Student: What surface of this target, a cyanobacterial IS200/IS605 family transposase, does the minibinder cover?

Tutor: It covers part of a sheet, including an edge strand, and the neighboring loops and helices. The structures and binding effects here are model predictions, so experiments might show something different.

Student: The target sequence is MSTSIRYFAHTVSLIKIHIVFVTKYRHPVITGDIEEDIKDLIKGICEKNDCILEDAKADLGANDHIHLLIDLAPKVSISKLCNTLKTVTSREIRKRYAKELAPYYWKPVFWKRGFSAVSCGGASLSVLKQYIENQGYDD

The starting binder, our first template, is MYRLRFKSAEEFEKFKEKVKKVVERNPDSEGAPEHLLLVLENMKPENIELFLGIEIIVDFGNEDDLDEADREILRLIKEVQ

Modelled complex:
């Protein structure tokens, strides 16, 4: 258990967002080195933007979407963050893996339009406090 | 970008089932139905009551590019709001 609630904004609560990005046309391209590079890029972007990437999981079966669990400082715009995440990962992955992606994408695209997310707004503080008080360490 | 809140687990489950049907009817949609359903299905039933302040966010991207499935989802969102 390494979370430091007090480290974030002088004891300001964490906001947790679960985000999903889906590949355009649902092509099964989030595997191997592409998957690892996407995760590393997202982690770096989060660190530069007052966020923490807590977890990232690509779908192991279809390889066509990724789930992100991100902790945000309250001032962070979800829309701006997601736009940056999609834009940077799309650009870098298309640059690094042009040969691997050529059979799937003839235009400069990677992600399906838009995104969906779940925010645990006011409830997230209550749930986190409950977790700290009742939970010693992970089961 | 659209934000949703639900007053009960029952309302949430009804919405999720409607979204699931939109996805089933529109397997080739390139917009919101699929990423919305994936988010909704990741929320486990036993945890919904703990997240009464839960807010679901749907971004359609460029709204000039909406397909019919996106418009169905948007209608469902507006009914909840």
């Amino acid at each position: 258990m390494s979370t430091s609630i007090r480290y974030f904004a002088h004891t300001v609560s964490l906001i947790k967002i679960h985000i999903v990005f889906v590949t355009k046309y649902r092509h099964p391209v989030i595997t191997g080195d592409i998957e690892e590079d996407i995760k590393d890029l997202i982690k770096g972007i989060c660190e530069k933007n007052d966020c923490i990437l807590e977890d990232a999981k690509a779908d192991l079966g279809a390889n066509d979407h990724i789930h992100l669990l991100i902790d945000l400082a309250p001032k962070v715009s979800i829309s701006k963050l997601c736009n940056t995440l999609k834009t940077v990962t799309s650009r870098e992955i298309r640059k690094r893996y042009a040969k691997e992606l050529a059979p799937y994408y003839w235009k400069p695209v990677f992600w399906k339009r838009g995104f969906s997310a779940v925010s645990c707004g006011g409830a997230s503080l209550s749930v986190l406090k409950q977790y700290i008080e009742n939970q010693g360490y992970d089961d | 970008m659209y934000r949703l809140r639900f007053k009960s687990a029952e309302e949430f489950e009804k919405f999720k089932e409607k979204v699931k049907k939109v996805v089933e009817r529109n397997p080739d949609s390139e917009g919101a139905p699929e990423h919305l359903l994936l988010v909704l299905e990741n929320m486990k039933p036993e945890n919904i009551e703990l997240f009464l302040g839960i807010e679901i966010i749907v971004d359609f991207g460029n709204e000039d590019d909406l397909d019919e499935a996106d418009r169905e989802i948007l209608r469902l969102i507006k009914e909840v709001q």

Suppose I mutate the binder's asparagine 42 to aspartate and glutamate 55 to valine. Asn42 rests against the target's His18 and His67, and Glu55 pairs its backbone with target Ser119. What would you anticipate?

Tutor: A steep decline in predicted binding. Asp42 hydrogen-bonds to target His67 and Val55 keeps the backbone pairing, but binder Met43 leaves target Val118. These shifts don't clearly explain so large a loss.

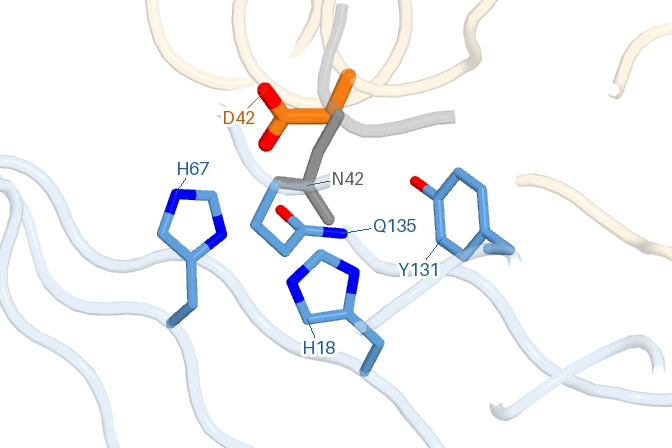
Asparagine 42 to aspartate near target His18, His67, Tyr131 and Gln135, with the old side chain gray, the new orange and target residues blue. Dashes in these pictures mark polar contacts in a single prediction; a bond that most other predictions lack is treated as absent in the text.

Student: Next come histidine 35 to asparagine and asparagine 62 to aspartate. His35 hydrogen-bonds along the target's Arg113, Phe115 and Ser116, while Asn62 grazes Arg113. True or false: mutant and template bind about equally?

Tutor: False; the mutant is predicted to bind far worse. Asp62 remains peripheral, and Asn35 merely leans on target Phe115. Losing the hydrogen bonds probably matters.

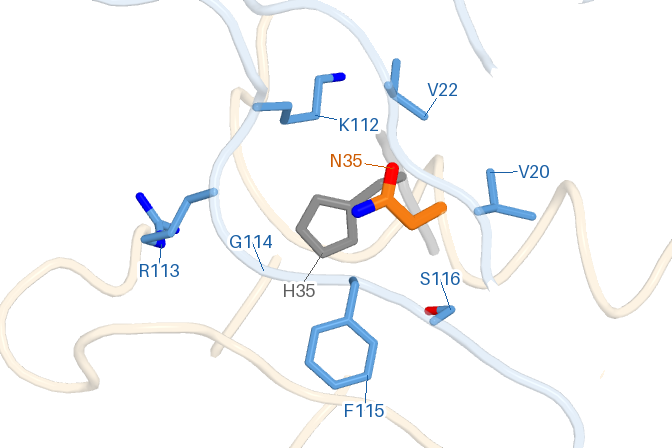
Histidine 35 to asparagine beside target Arg113, Phe115 and Ser116.

Student: Take serine 29 to alanine, glutamate 34 to arginine and glutamate 55 to methionine. Ser29's backbone bonds to target Lys112, Glu34 forms a salt bridge with target Arg26, and Glu55 pairs with target Ser119. Where does this mutant land?

Tutor: Far below the template in the predictions, with no reliable bound arrangement. Arg34 might repel the target's Arg26, but that is an inference.

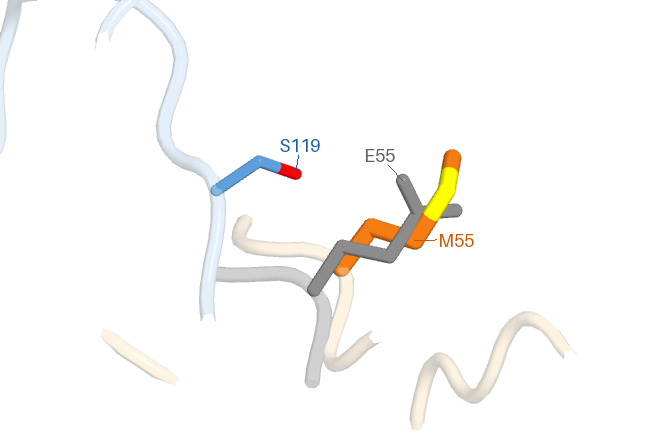
Glutamate 55 to methionine near target Ser119.

Student: Consider leucine 38 to isoleucine and leucine 50 to serine. Leu38 sits against target Val20 and His65, and Leu50 has no lasting target contact. Is this a stronger binder?

Tutor: Yes, it is predicted to be stronger, and it becomes the template. Ile38 touches the same residues and Ser50 still has no regular partner, so the contacts leave the gain unexplained.

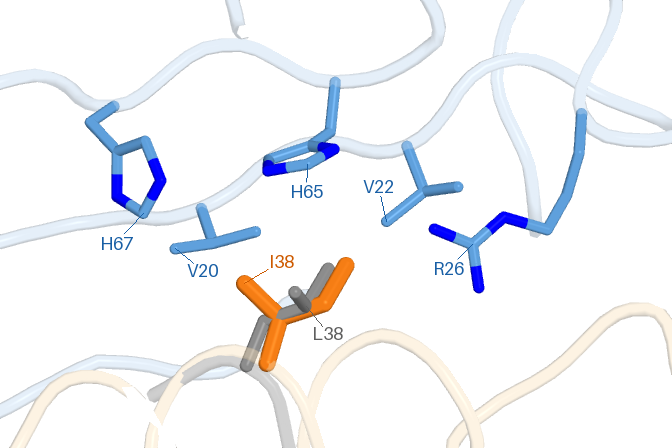
Leucine 38 to isoleucine beside target Val20 and His65.

Student: What's the verdict on glutamate 30 to lysine, glutamate 34 to tyrosine and glycine 61 to aspartate? In this template, Glu30 forms salt bridges with target Lys24 and Lys112, and Glu34 with Arg26 and Lys112. Gly61 skims target Arg113 and Gly114.

Tutor: Unfavorable, with much weaker predicted binding. Lys30 hardly reaches target Lys112, and Tyr34 keeps only a neutral hydrogen bond and packing at Arg26. Asp61 gains a salt bridge with target Lys86, apparently too little to make up for removing acids from a positive patch.

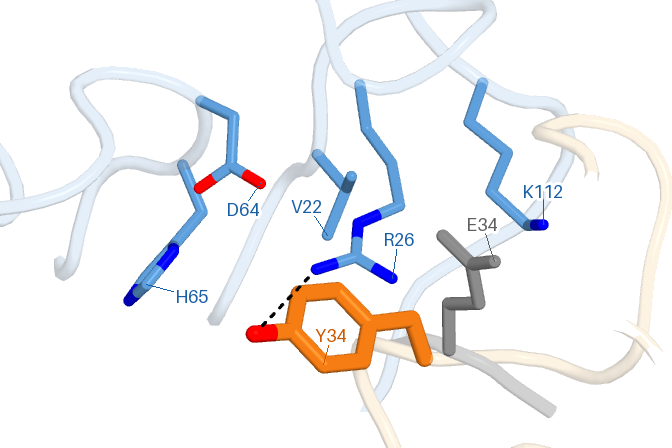
Glutamate 34 to tyrosine near target Val22, Arg26 and Lys112.

Student: What would you expect from arginine 3 to glutamine and valine 58 to isoleucine? Arg3 brushes target Ile78, and Val58 brushes Phe115 and Ser116.

Tutor: A large drop in modelled binding. Gln3 loses touch, Ile58 remains marginal, and binder Glu30 loses its bonds to target Tyr25 and Lys112. The effect may be indirect, through the binder's own sheet.

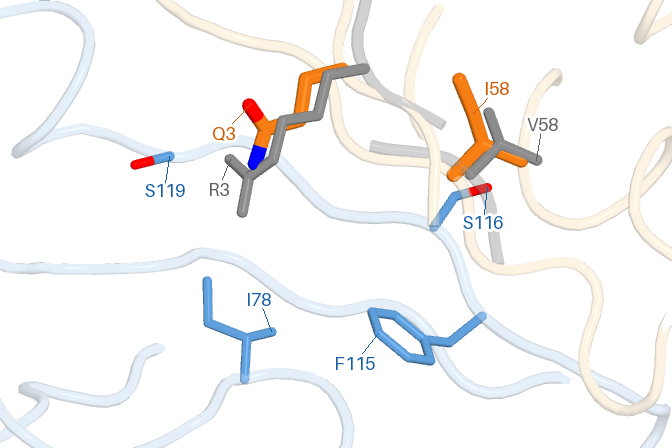
Valine 58 to isoleucine and arginine 3 to glutamine near target Ile78, Phe115 and Ser116.

Student: Now try leucine 36 to phenylalanine and isoleucine 57 to threonine. Leu36's backbone bonds to target Ser116, while Ile57 pairs with and lies against target Ala117. Is it true that binding stays about equal?

Tutor: No, it is predicted to be far worse, and the placement becomes uncertain. A bulky ring could crowd the helix, or threonine could weaken nonpolar packing along the strand.

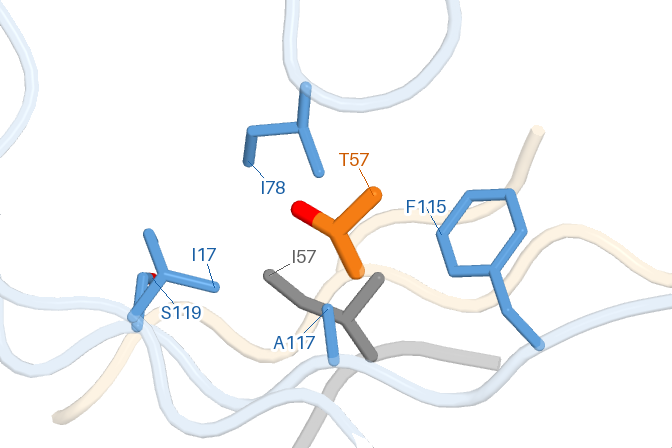
Isoleucine 57 to threonine near target Ile78, Phe115 and Ala117.

Student: Where do isoleucine 54 to proline and aspartate 67 to tyrosine put us? Ile54 contacts target Val118, and Asp67 lightly touches target Arg113.

Tutor: Below the template in predicted binding. Tyr67 settles against target Arg113, but Pro54 only skims Val118 and Ser119. Proline's rigid backbone may suit the approach to the pairing strand poorly.

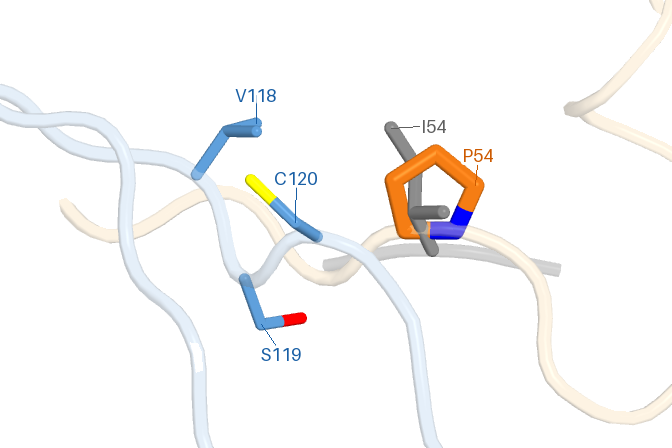
Isoleucine 54 to proline beside target Val118 and Ser119.

Student: Do glutamate 34 to leucine and valine 39 to isoleucine make a stronger binder? Glu34 bridges target Arg26 and Lys112, and Val39 nestles against target Val20, Ser116 and Ala117.

Tutor: No, a much weaker one is predicted. Ile39 additionally reaches target His18 and Val118, while Leu34 touches Arg26 without any charge pairing. The missing salt bridges are a likely cause, though Ile39 could also crowd the sheet.

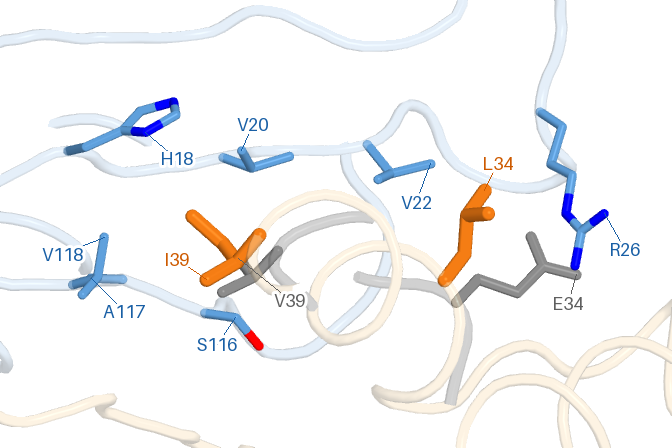
Valine 39 to isoleucine and glutamate 34 to leucine near target Val20, Arg26 and Val118.

Student: How do you judge histidine 35 to glutamine, aspartate 65 to threonine and leucine 66 to phenylalanine? His35 bonds along target Arg113, Phe115 and Ser116. Asp65's backbone bonds to Arg113, which Leu66 grazes.

Tutor: Strongly unfavorable for predicted binding. Thr65 adds a bond to target Arg113, and Phe66 stays peripheral. Gln35 keeps the Arg113 bond but, like asparagine, loses those to Phe115 and Ser116, which may be the shared problem.

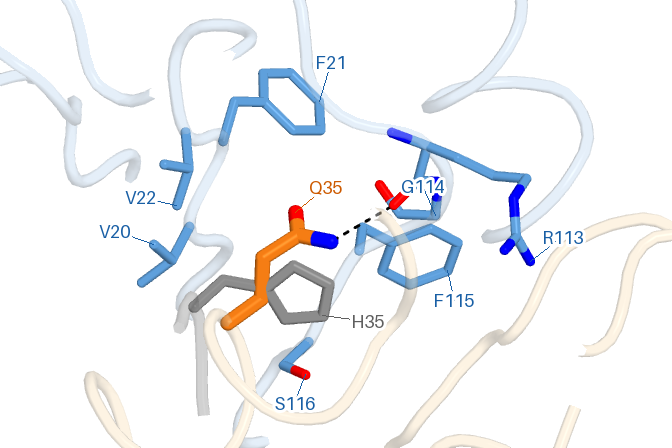
Histidine 35 to glutamine among target Val22, Arg113, Phe115 and Ser116.

Student: What happens with methionine 1 to glutamine and glutamate 55 to lysine? Met1 is just within reach of target Ser79 and Phe115, and Glu55 pairs with target Ser119.

Tutor: Predicted binding falls sharply. Gln1 hydrogen-bonds to target Ser79 and Lys55 keeps the pairing, yet binder Glu30 lets go of target Tyr25 and Lys112. Perhaps the binder shifts as a whole.

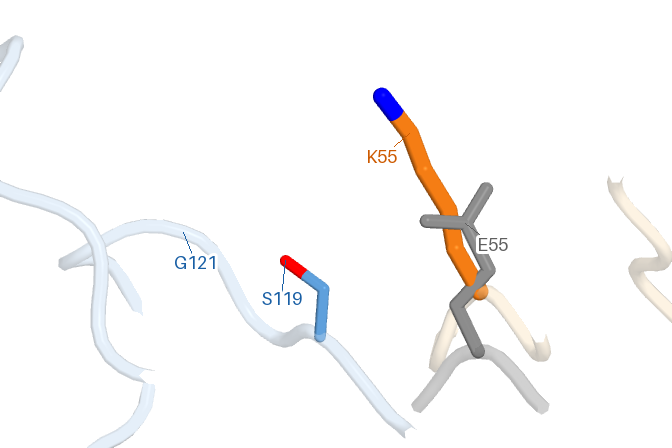
Glutamate 55 to lysine near target Ser119 and Gly121.

Student: Take serine 29 to lysine and isoleucine 57 to glutamine. Ser29's backbone bonds to target Lys112, and Ile57 pairs with and covers target Ala117. True or false: they leave binding about equal?

Tutor: False; the mutant is modelled as binding worse. Lys29 lies against target Tyr25 instead, and binder Glu30 loses its Lys112 salt bridge. Gln57 keeps the pairing without the packing. Both added positive charge and lost nonpolar contact could contribute.

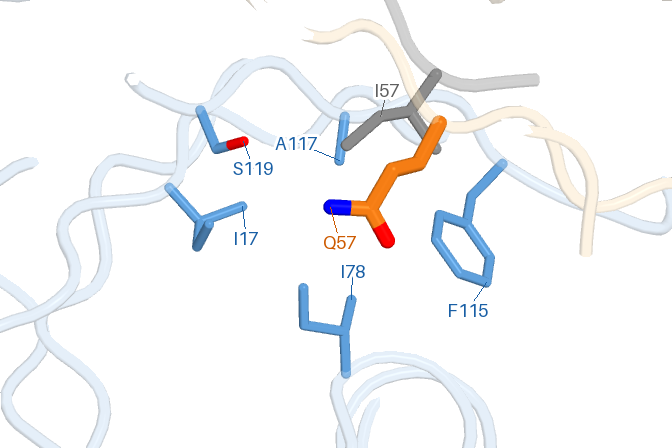
Isoleucine 57 to glutamine near target Ile78, Phe115 and Ala117.

Student: Where does a mutant with isoleucine 54 to histidine, glutamate 55 to tyrosine and phenylalanine 60 to glutamate fall? Ile54 touches target Val118, while the backbones of Glu55 and Phe60 bond to target Ser119 and Arg113, respectively.

Tutor: Below the template, by prediction. Those backbone bonds persist and His54 hydrogen-bonds to target Ser119, but binder Glu30 again loses its hold on target Tyr25 and its Lys112 salt bridge. That may outweigh the new contacts.

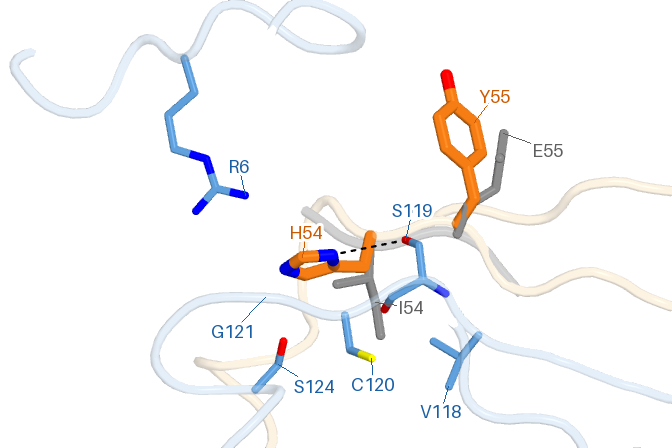
Isoleucine 54 to histidine and glutamate 55 to tyrosine near target Val118, Ser119 and Cys120, with the old binder overlaid on the new pose.

Student: Is binding stronger with asparagine 42 to serine, isoleucine 54 to glutamate and leucine 66 to tryptophan? Asn42 touches target His18, Ile54 touches target Val118, and Leu66 grazes target Arg113.

Tutor: Yes, it is predicted to be, and this mutant becomes the template. Ser42 meets target Tyr131, and Trp66 stays peripheral. Glu54 hydrogen-bonds to target Ser119, Ser124 and the Gly121 backbone. A carboxylate plausibly suits those donors, although the mutations share the credit.

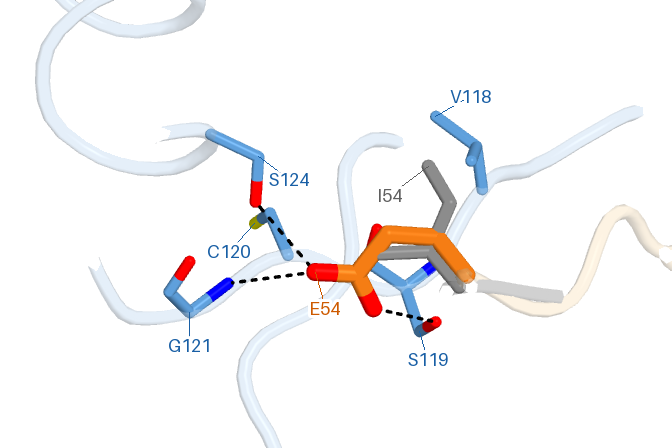
Isoleucine 54 to glutamate near target Ser119, Gly121 and Ser124, with the old binder overlaid on the new pose.

Student: What about glutamate 54 to aspartate, glutamate 55 to phenylalanine and isoleucine 57 to leucine? Glu54 holds that network, Glu55 pairs with target Ser119, and Ile57 pairs with target Ala117 while touching Ile78.

Tutor: Unfavorable, with weaker predicted binding. Phe55 and Leu57 preserve the pairing. Asp54 still bonds to target Ser119 and Ser124 but misses Gly121 and Cys120, suggesting that it is too short.

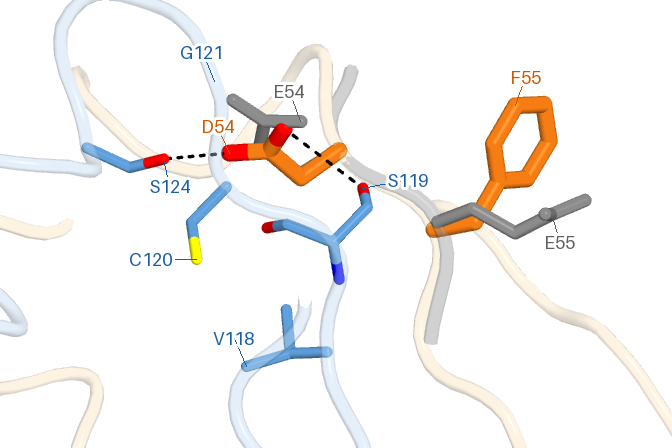
Glutamate 54 to aspartate and glutamate 55 to phenylalanine near target Ser119, Gly121 and Ser124.

Student: What would you anticipate from histidine 35 to serine and glycine 61 to glutamate? His35 bonds along target Arg113, Phe115 and Ser116, and Gly61 skims Arg113 and Gly114.

Tutor: Essentially no change in predicted binding, so the template stays. Ser35 retains the bonds to target Ser116 that asparagine and glutamine lose. Glu61 gains a salt bridge with target Lys86 and a bond to Gly114, possibly offsetting the loss of histidine's other bonds.

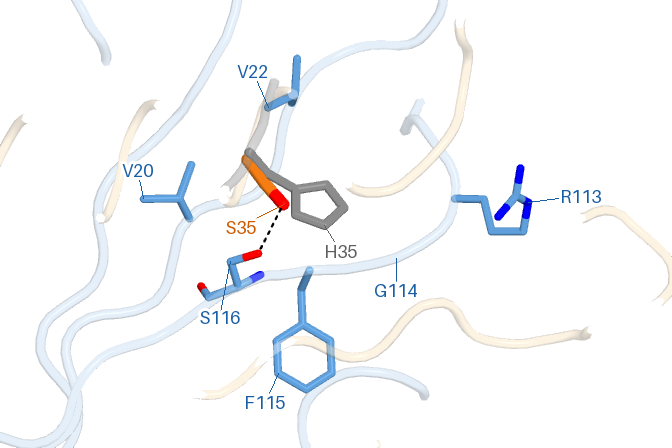
Histidine 35 to serine beside target Val20, Phe115 and Ser116.

Student: Which design is best overall?

Tutor: The template carrying Ile38, Ser42, Ser50, Glu54 and Trp66. It is predicted to bind far better than the start, with a confidently modelled interface. Its sequence is MYRLRFKSAEEFEKFKEKVKKVVERNPDSEGAPEHLLIVLESMKPENIESFLGEEIIVDFGNEDDWDEADREILRLIKEVQ

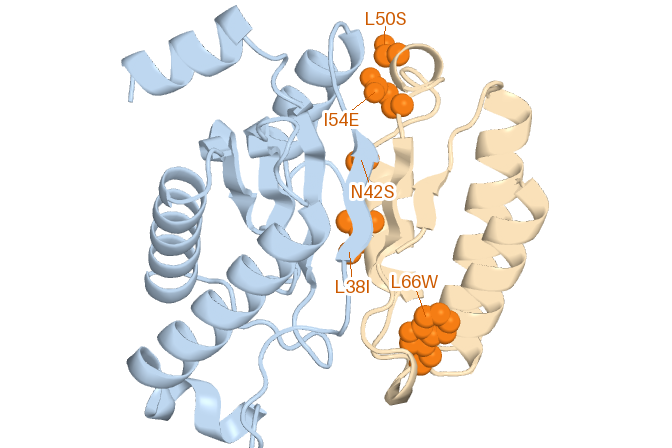
The whole final complex, with the target pale blue, the binder pale orange and side chains that differ from the start as orange spheres.

Student: So what does this target want from a binder?

Tutor: The predictions favor a strand whose backbone at binder positions 55, 57 and 59 pairs with target Ser119, Ala117 and Phe115, with nonpolar Ile57 alongside. They favor binder Glu30 and Glu34 facing the target's positive Lys112 and Arg26, and a residue at 35 that hydrogen-bonds to target Ser116. Binder Ile38 and Val39 supply compact nonpolar cover for target Val20, while the long acid Glu54 reaches target Ser119, Gly121 and Ser124.

They disfavor removing the acids at binder positions 30 and 34, amides at 35, proline at 54 and polar residues at 57. Every mutant replacing Glu55 also fares worse, for unclear reasons. Since the mutations always come in groups, each of these preferences remains an inference.